Student: What is the target?

Tutor: It is carbon monoxide dehydrogenase subunit G from Actinomycetes, possibly just one domain of it. The site combines a helix with neighboring strands and loops.

Student: Here is the target sequence: MVQVQRTISVQRPVPAVVHYLRDFAQTEHWDPGTLSCVRLDEGPVQVGSRWRNVSRFRGKETELIYELVRSEPERLVFVGKNKTATSTDDLSFSSSPDGGVITYRATIVFHGLAKLAGPFLKREFEKLGDAVVEAMPKALGDIPA

And the starting binder, a 63-residue minibinder: DDDNEEEIEQLEEVIEIFEEALEEAEEEYRQNPNSEDAKEEMEFLIAALDVMEEQKQELIEAQ

Computed backbone of the complex, before any changes:
């Protein structure tokens, strides 16, 4: 199991930030590791909505199917799965005088043989977390207030 | 220093296991090129090996 947590300050109201981030396809704009993230179902985004996310890691592509499993005014939880891993992306939100604060907790559980790699992959996931801390405020600065 | 030697040994052990698993995944993919599972496993193993080899080399150089 690998766990990475980051706190991200943004200069936008929490409701607008939550609305933008509920659509996991936006990872194309705020997650530098994501190559594509395409909605798999139709209709409004709701709990049970799913996306195919393709990321690049060390020159290789990784696909996970993500589902929105929790959607509340100050909490979003996405669970992404493939045969190798389950990723839980847990976002908590709080208001601040200047906008909002996001607490982003990513938990990756590796399955089978891949479990052996977990201890050695933590540093790479920390780097990905740092990249999100830089990119996410920039992407959120472009959303409507 | 002693922690570096132990970590290097752990890395070498996992690398060997993953190299063998990669050979098996490559054979499966060759027999079934439409297998998304085999492709996914190959790509994960190659990426993980790349990371672990780099970390092993860094530990060796830090001794």

How do they meet?

Tutor: Two binder helices lie against the target's helix, around L113 to E124, and the second also reaches the strands and loops near F57 and N82. Every structure here is modeled, so each effect on binding is a prediction.

Student: The opening round is A47D/A48E. Binder A47 rests against target F57 and K60, while A48 grazes A117 and L121. Does the variant bind more tightly than the starting design?

Tutor: No, far less tightly in the prediction. No reliable complex emerges, probably because two carboxylates fit poorly into tight, largely nonpolar space.

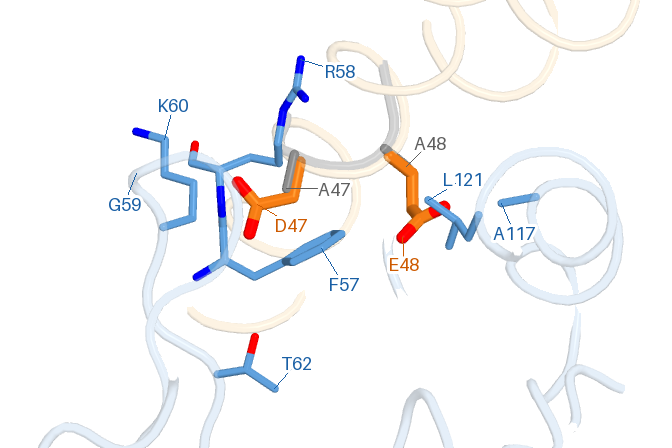
A47D/A48E overlaid on the earlier pose near target F57, K60, A117 and L121, with old side chains gray, new ones orange and target residues blue. Throughout, dashed lines are the polar contacts of just the one model drawn; some don't hold up in repeat predictions, and the text doesn't count them.

Student: Next is V14A/F44I/V51E. V14 touches target L116 and F120; F44 touches T84, F110, A114 and L121; V51 touches F57, R58, L121 and E124. Does this strengthen binding?

Tutor: No, predicted binding weakens. A14 loses target L116, and I44 loses T84 and L121. E51 pairs with R123 but sits near the like-charged E124. Lost hydrophobic contact plausibly outweighs the new salt bridge.

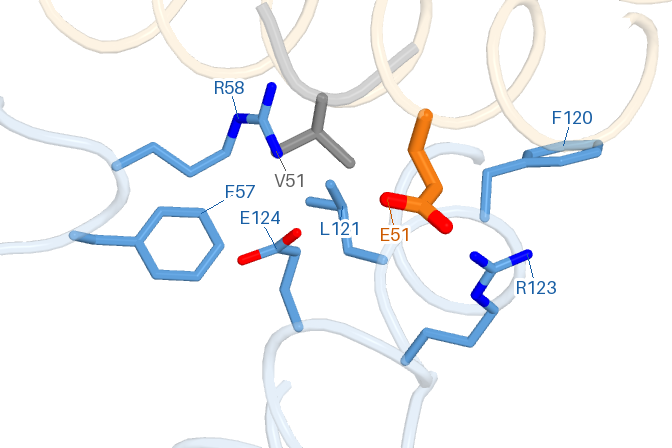
V51E among target F57, L121, R123 and E124.

Student: In E7I/Q10T, both original residues only brush target F120. Which binds more strongly, the variant or the starting design?

Tutor: The variant appears stronger in the model and becomes the current lead. T10 settles against F120, while I7 stays peripheral. Less polar surroundings may suit that ring, though neither replacement is tested alone.

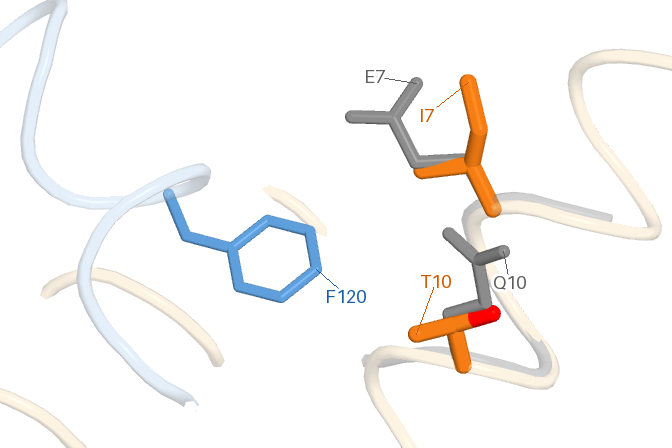
E7I/Q10T beside target F120.

Student: Now E40N/M52L/Q55R. E40 hydrogen-bonds to target N82, M52 touches F120, and Q55 hydrogen-bonds to F120's backbone. Is binding tighter than the current lead's?

Tutor: No, it is predicted to be less tight. N40 shifts to target E63, and L52 still meets F120. R55 trades the backbone bond for a salt bridge with E124, close to positive R123 and K127. Binder D37 also loses its salt bridge with target K83. No single cause stands out.

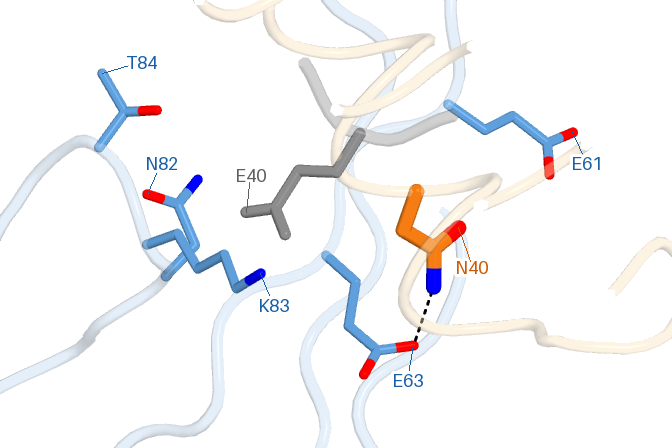
E40N near target E63, N82 and K83.

Student: L11A/E40N/Q55R repeats two of those and shortens L11, which touches target F120. Does it strengthen binding?

Tutor: No, modeled binding stays about the same. A11 still reaches F120, N40 hydrogen-bonds to target E63's backbone, and R55 lies near R123. This casts some suspicion on M52L in the previous round, without isolating it.

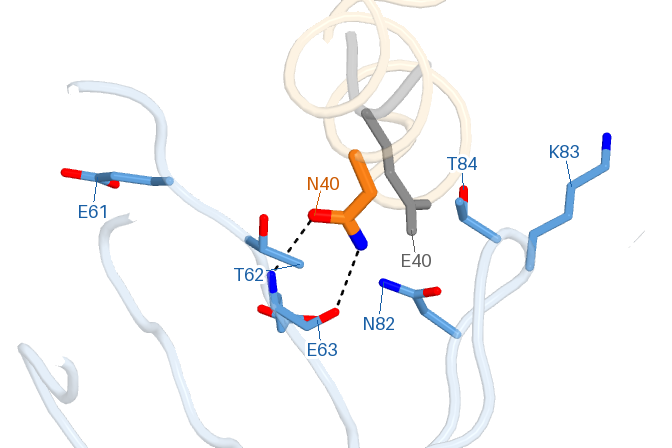
E40N near target T62, E63 and N82.

Student: How does E13K/Q55R rank against the current lead? E13 has no lasting target contact, and Q55 has its bond to target F120.

Tutor: They look equivalent in the prediction. K13 finds no partner, and R55 leans on target R123 despite their like charges. Q55's hydrogen bond seems dispensable.

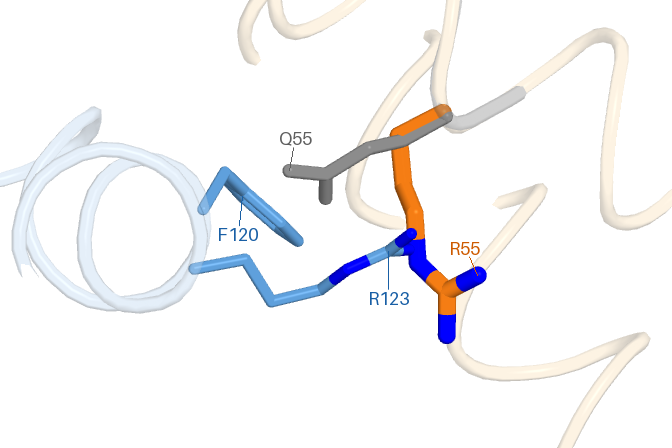
Q55R beside target F120 and R123.

Student: E40Q/F44M alters the link to target N82 and the ring beside F110. Does it bind more tightly?

Tutor: No, far less tightly, as computed. Q40 merely skims target E63, and M44 loses F110 and L121. As with isoleucine, methionine probably cannot fill the space the ring occupies, though Q40 may share the blame.

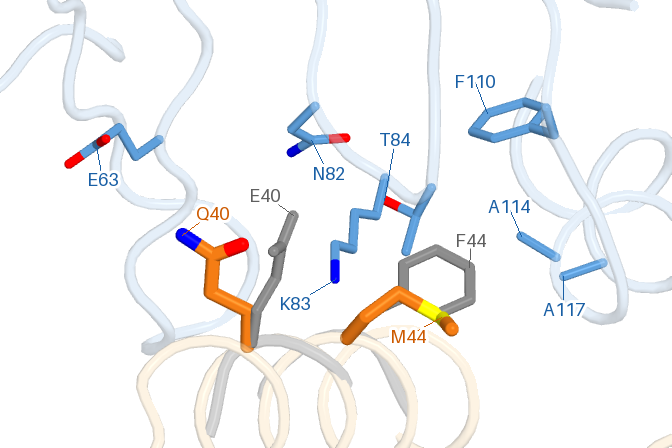
E40Q/F44M near target E63, T84, F110 and A114.

Student: Take E43D/A47L/D50N. E43 touches target K60, A47 lies against F57 and K60, and D50 pairs with R58. Does binding strengthen?

Tutor: No, it is expected to weaken greatly. D43 gains a salt bridge with K60, but N50 loses the one with R58. L47 keeps alanine's neighbors while binder V51 loses target F57, suggesting that extra bulk pushes the helix away.

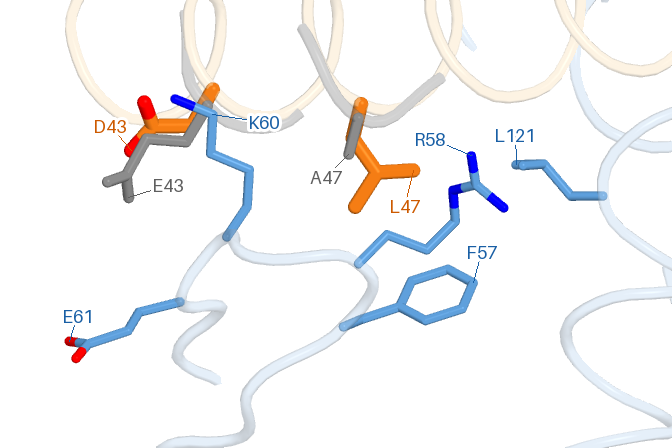
E43D/A47L near target F57, K60 and E61.

Student: In F18Q/A21L, F18 nestles against target L113, L116 and A117, and A21 just reaches L113. Which design binds more strongly?

Tutor: The current lead, by a wide predicted margin. L21 contacts L113 and Q18 hydrogen-bonds to its backbone, but Q18 loses L116. Farther off, binder E40 leaves target N82. A polar amide is probably a poor substitute for a ring on this greasy patch.

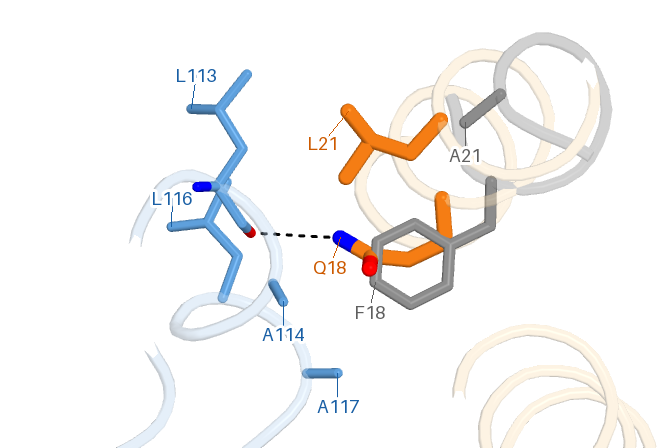
F18Q/A21L against target L113, L116 and A117.

Student: What about I7M/E40D/E58L? I7 grazes target F120, E40 bonds to N82, and E58 pairs with R123. Is binding tighter?

Tutor: No, less tight in the model. M7 gains contact with F120, but the shorter D40 loses its hydrogen bond and L58 cannot form a salt bridge. Those polar losses may outweigh the gain.

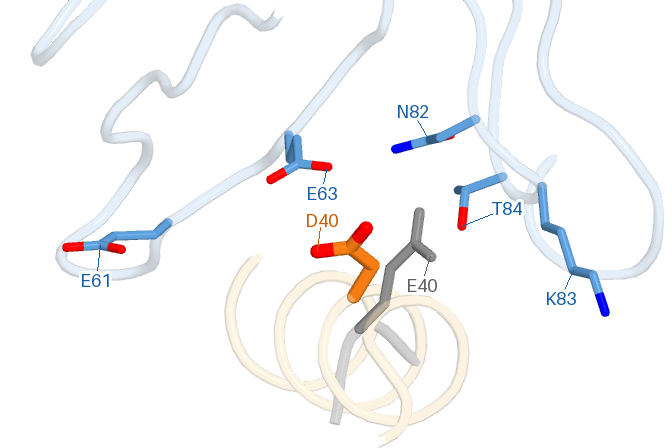
E40D near target E61, E63 and N82.

Student: E40D/A48E/V51I changes the partner of target N82, the alanine near A117, and the valine between F57 and L121. Does it strengthen binding?

Tutor: No, predicted binding falls sharply, and the binder has no dependable placement. A48E also appears in the opening round, so a charge facing target A117 and L121 is a likely culprit, though never isolated.

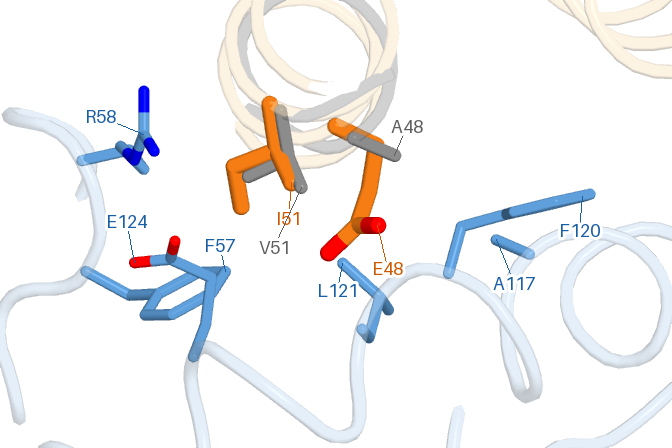
A48E/V51I overlaid on the earlier pose near target F57, A117 and L121.

Student: How does I17Y/Q55L rank? I17 touches target L113 and L116, and Q55 bonds to F120.

Tutor: The current lead is predicted to bind far more strongly. The variant's pose is uncertain, so contacts cannot explain why. Since position 55 tolerates arginine, an oversized tyrosine at 17 is a reasonable guess.

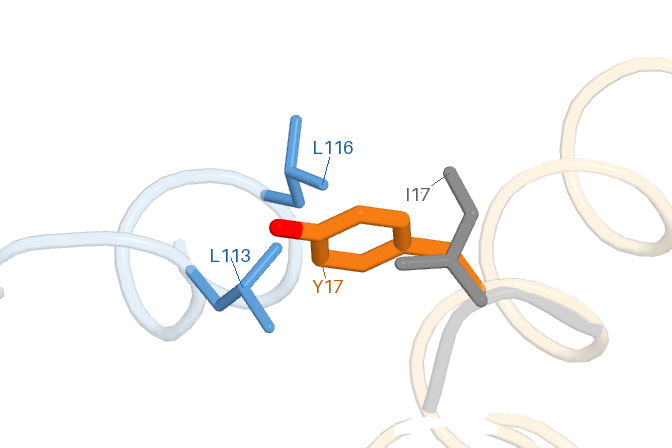
I17Y overlaid on the earlier pose beside target L113 and L116.

Student: Consider D37T/V51F/E58Q. D37 and E58 pair with target K83 and R123, while V51 sits between F57 and L121. Does it bind more tightly?

Tutor: No, the prediction is far weaker, with no trustworthy arrangement. Phenylalanine may overfill valine's space, and both charge pairs are removed too.

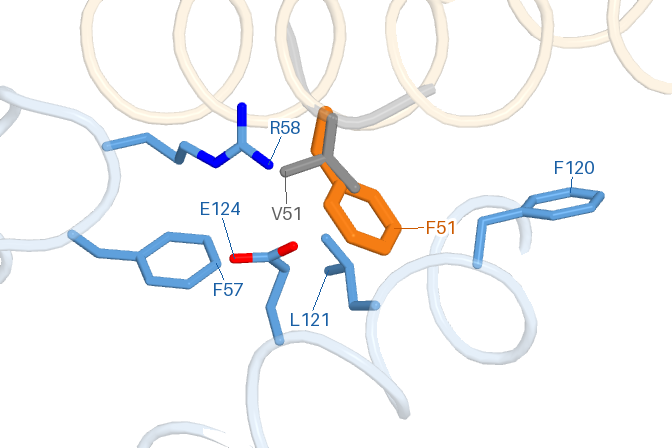
V51F overlaid on the earlier pose among target F57, R58, F120 and L121.

Student: Next, E36V/E40N/E43Q. E36 has no regular partner, E40 bonds to target N82, and E43 touches K60. Does binding strengthen?

Tutor: Yes, predicted binding strengthens, making this the current lead. V36 rests on target E63, N40 hydrogen-bonds to E63's backbone, and Q43 bonds to E61's backbone while keeping K60. Binder D37 loses its salt bridge with target K83. Shedding negative charge beside an acidic strand probably helps, but the credit belongs to the set.

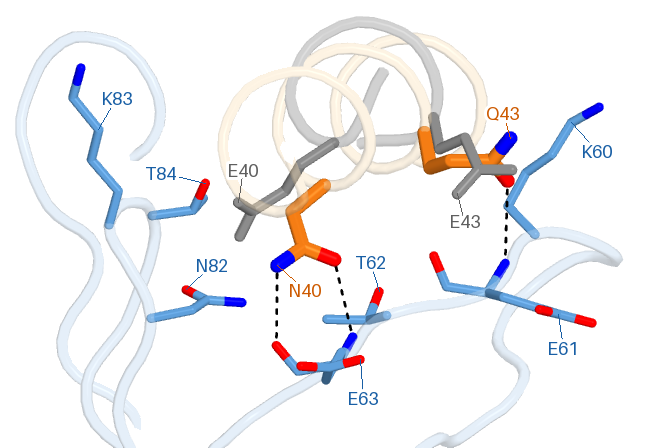
E40N/E43Q along target K60, E61 and E63.

Student: In L11A/L49I/M52I, L11 and M52 touch target F120, and L49 makes no consistent contact. Which binds more strongly, this or the current lead?

Tutor: Neither; they are modeled as equivalent. A11 and I52 both keep F120, and I49 stays uninvolved, so these positions seem to allow some latitude.

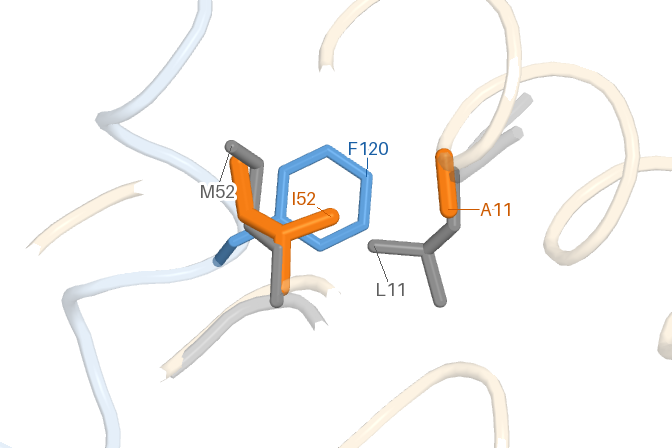
L11A/M52I around target F120.

Student: F18H/M52I changes the ring on target L113, L116 and A117, plus the methionine on F120. Is binding tighter?

Tutor: No, it is computed to be less tight. I52 adds target A117, but H18 loses L113, and binder V14 slips from L116 to F120. With M52I tolerated in the previous round, the smaller, more polar histidine is the likely cause.

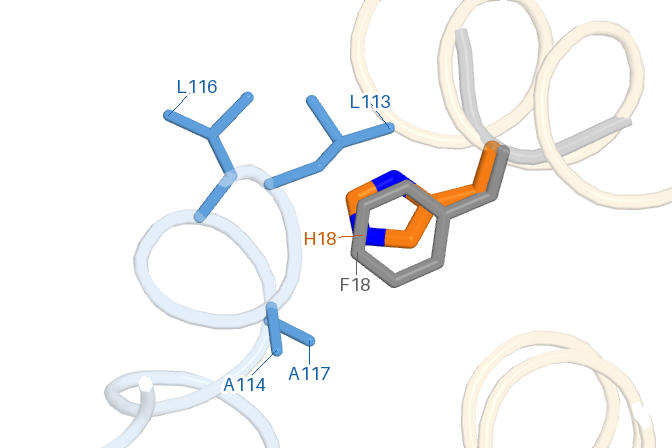
F18H beside target L113, L116 and A117.

Student: Does A21K/V36W strengthen binding? A21 skims target L113, and V36 rests on E63.

Tutor: No, expected binding weakens. K21 remains marginal. W36 adds target N82, but binder Q43 loses its bond to E61's backbone. The large ring may disturb the fit along the strand, though lysine could contribute.

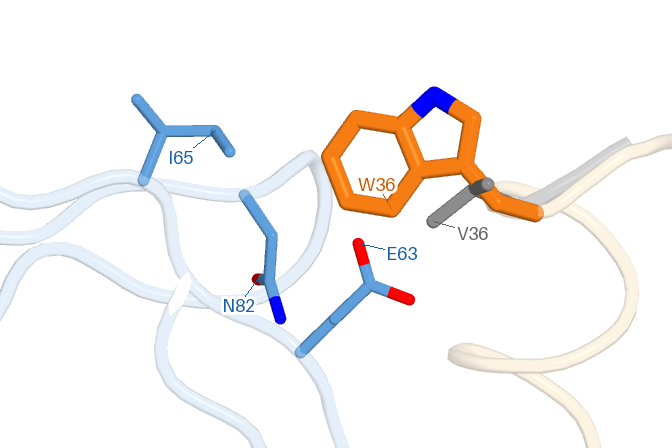
V36W near target E63, I65 and N82.

Student: And L11A/Q55R, where both original residues touch target F120? How does it rank against the current lead?

Tutor: They look equivalent in the prediction. A11 retains F120 and R55 moves against target R123, again suggesting that both positions are forgiving.

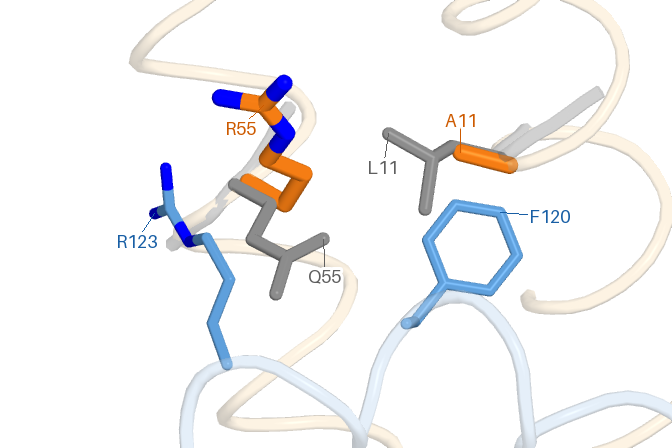
L11A/Q55R near target F120 and R123.

Student: Which design is best overall?

Tutor: The one carrying E7I/Q10T and E36V/E40N/E43Q. It has a confidently modeled interface and is predicted to bind far better than the start.

Its sequence is: DDDNEEIIETLEEVIEIFEEALEEAEEEYRQNPNSVDAKNEMQFLIAALDVMEEQKQELIEAQ

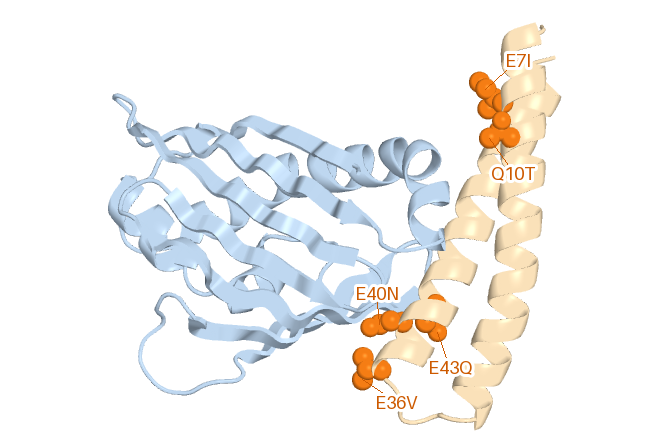
The final complex, target pale blue and binder pale orange, with side chains that differ from the start as orange spheres.

Student: What does this target want from a binder?

Tutor: The predictions favor a closely fitted hydrophobic center, although grouped replacements make each assignment an inference. Binder F18, I17 and V14 cover target L113 and L116, F44 fills the space by F110 and L121, and V51 sits between F57 and L121. Binder positions 47 and 48 appear to need small, uncharged side chains like alanine.

Around that center, the predictions favor I7 with T10 near target F120, and neutral V36, N40 and Q43 along the acidic strand, where the amides bond to backbone. Binder D50 and E58 seem worth keeping opposite target R58 and R123, while binder positions 11, 13, 49 and 55 look more permissive. Avoid charges in the center, replacing either central phenylalanine, and extra bulk at binder positions 17, 36, 47 or 51.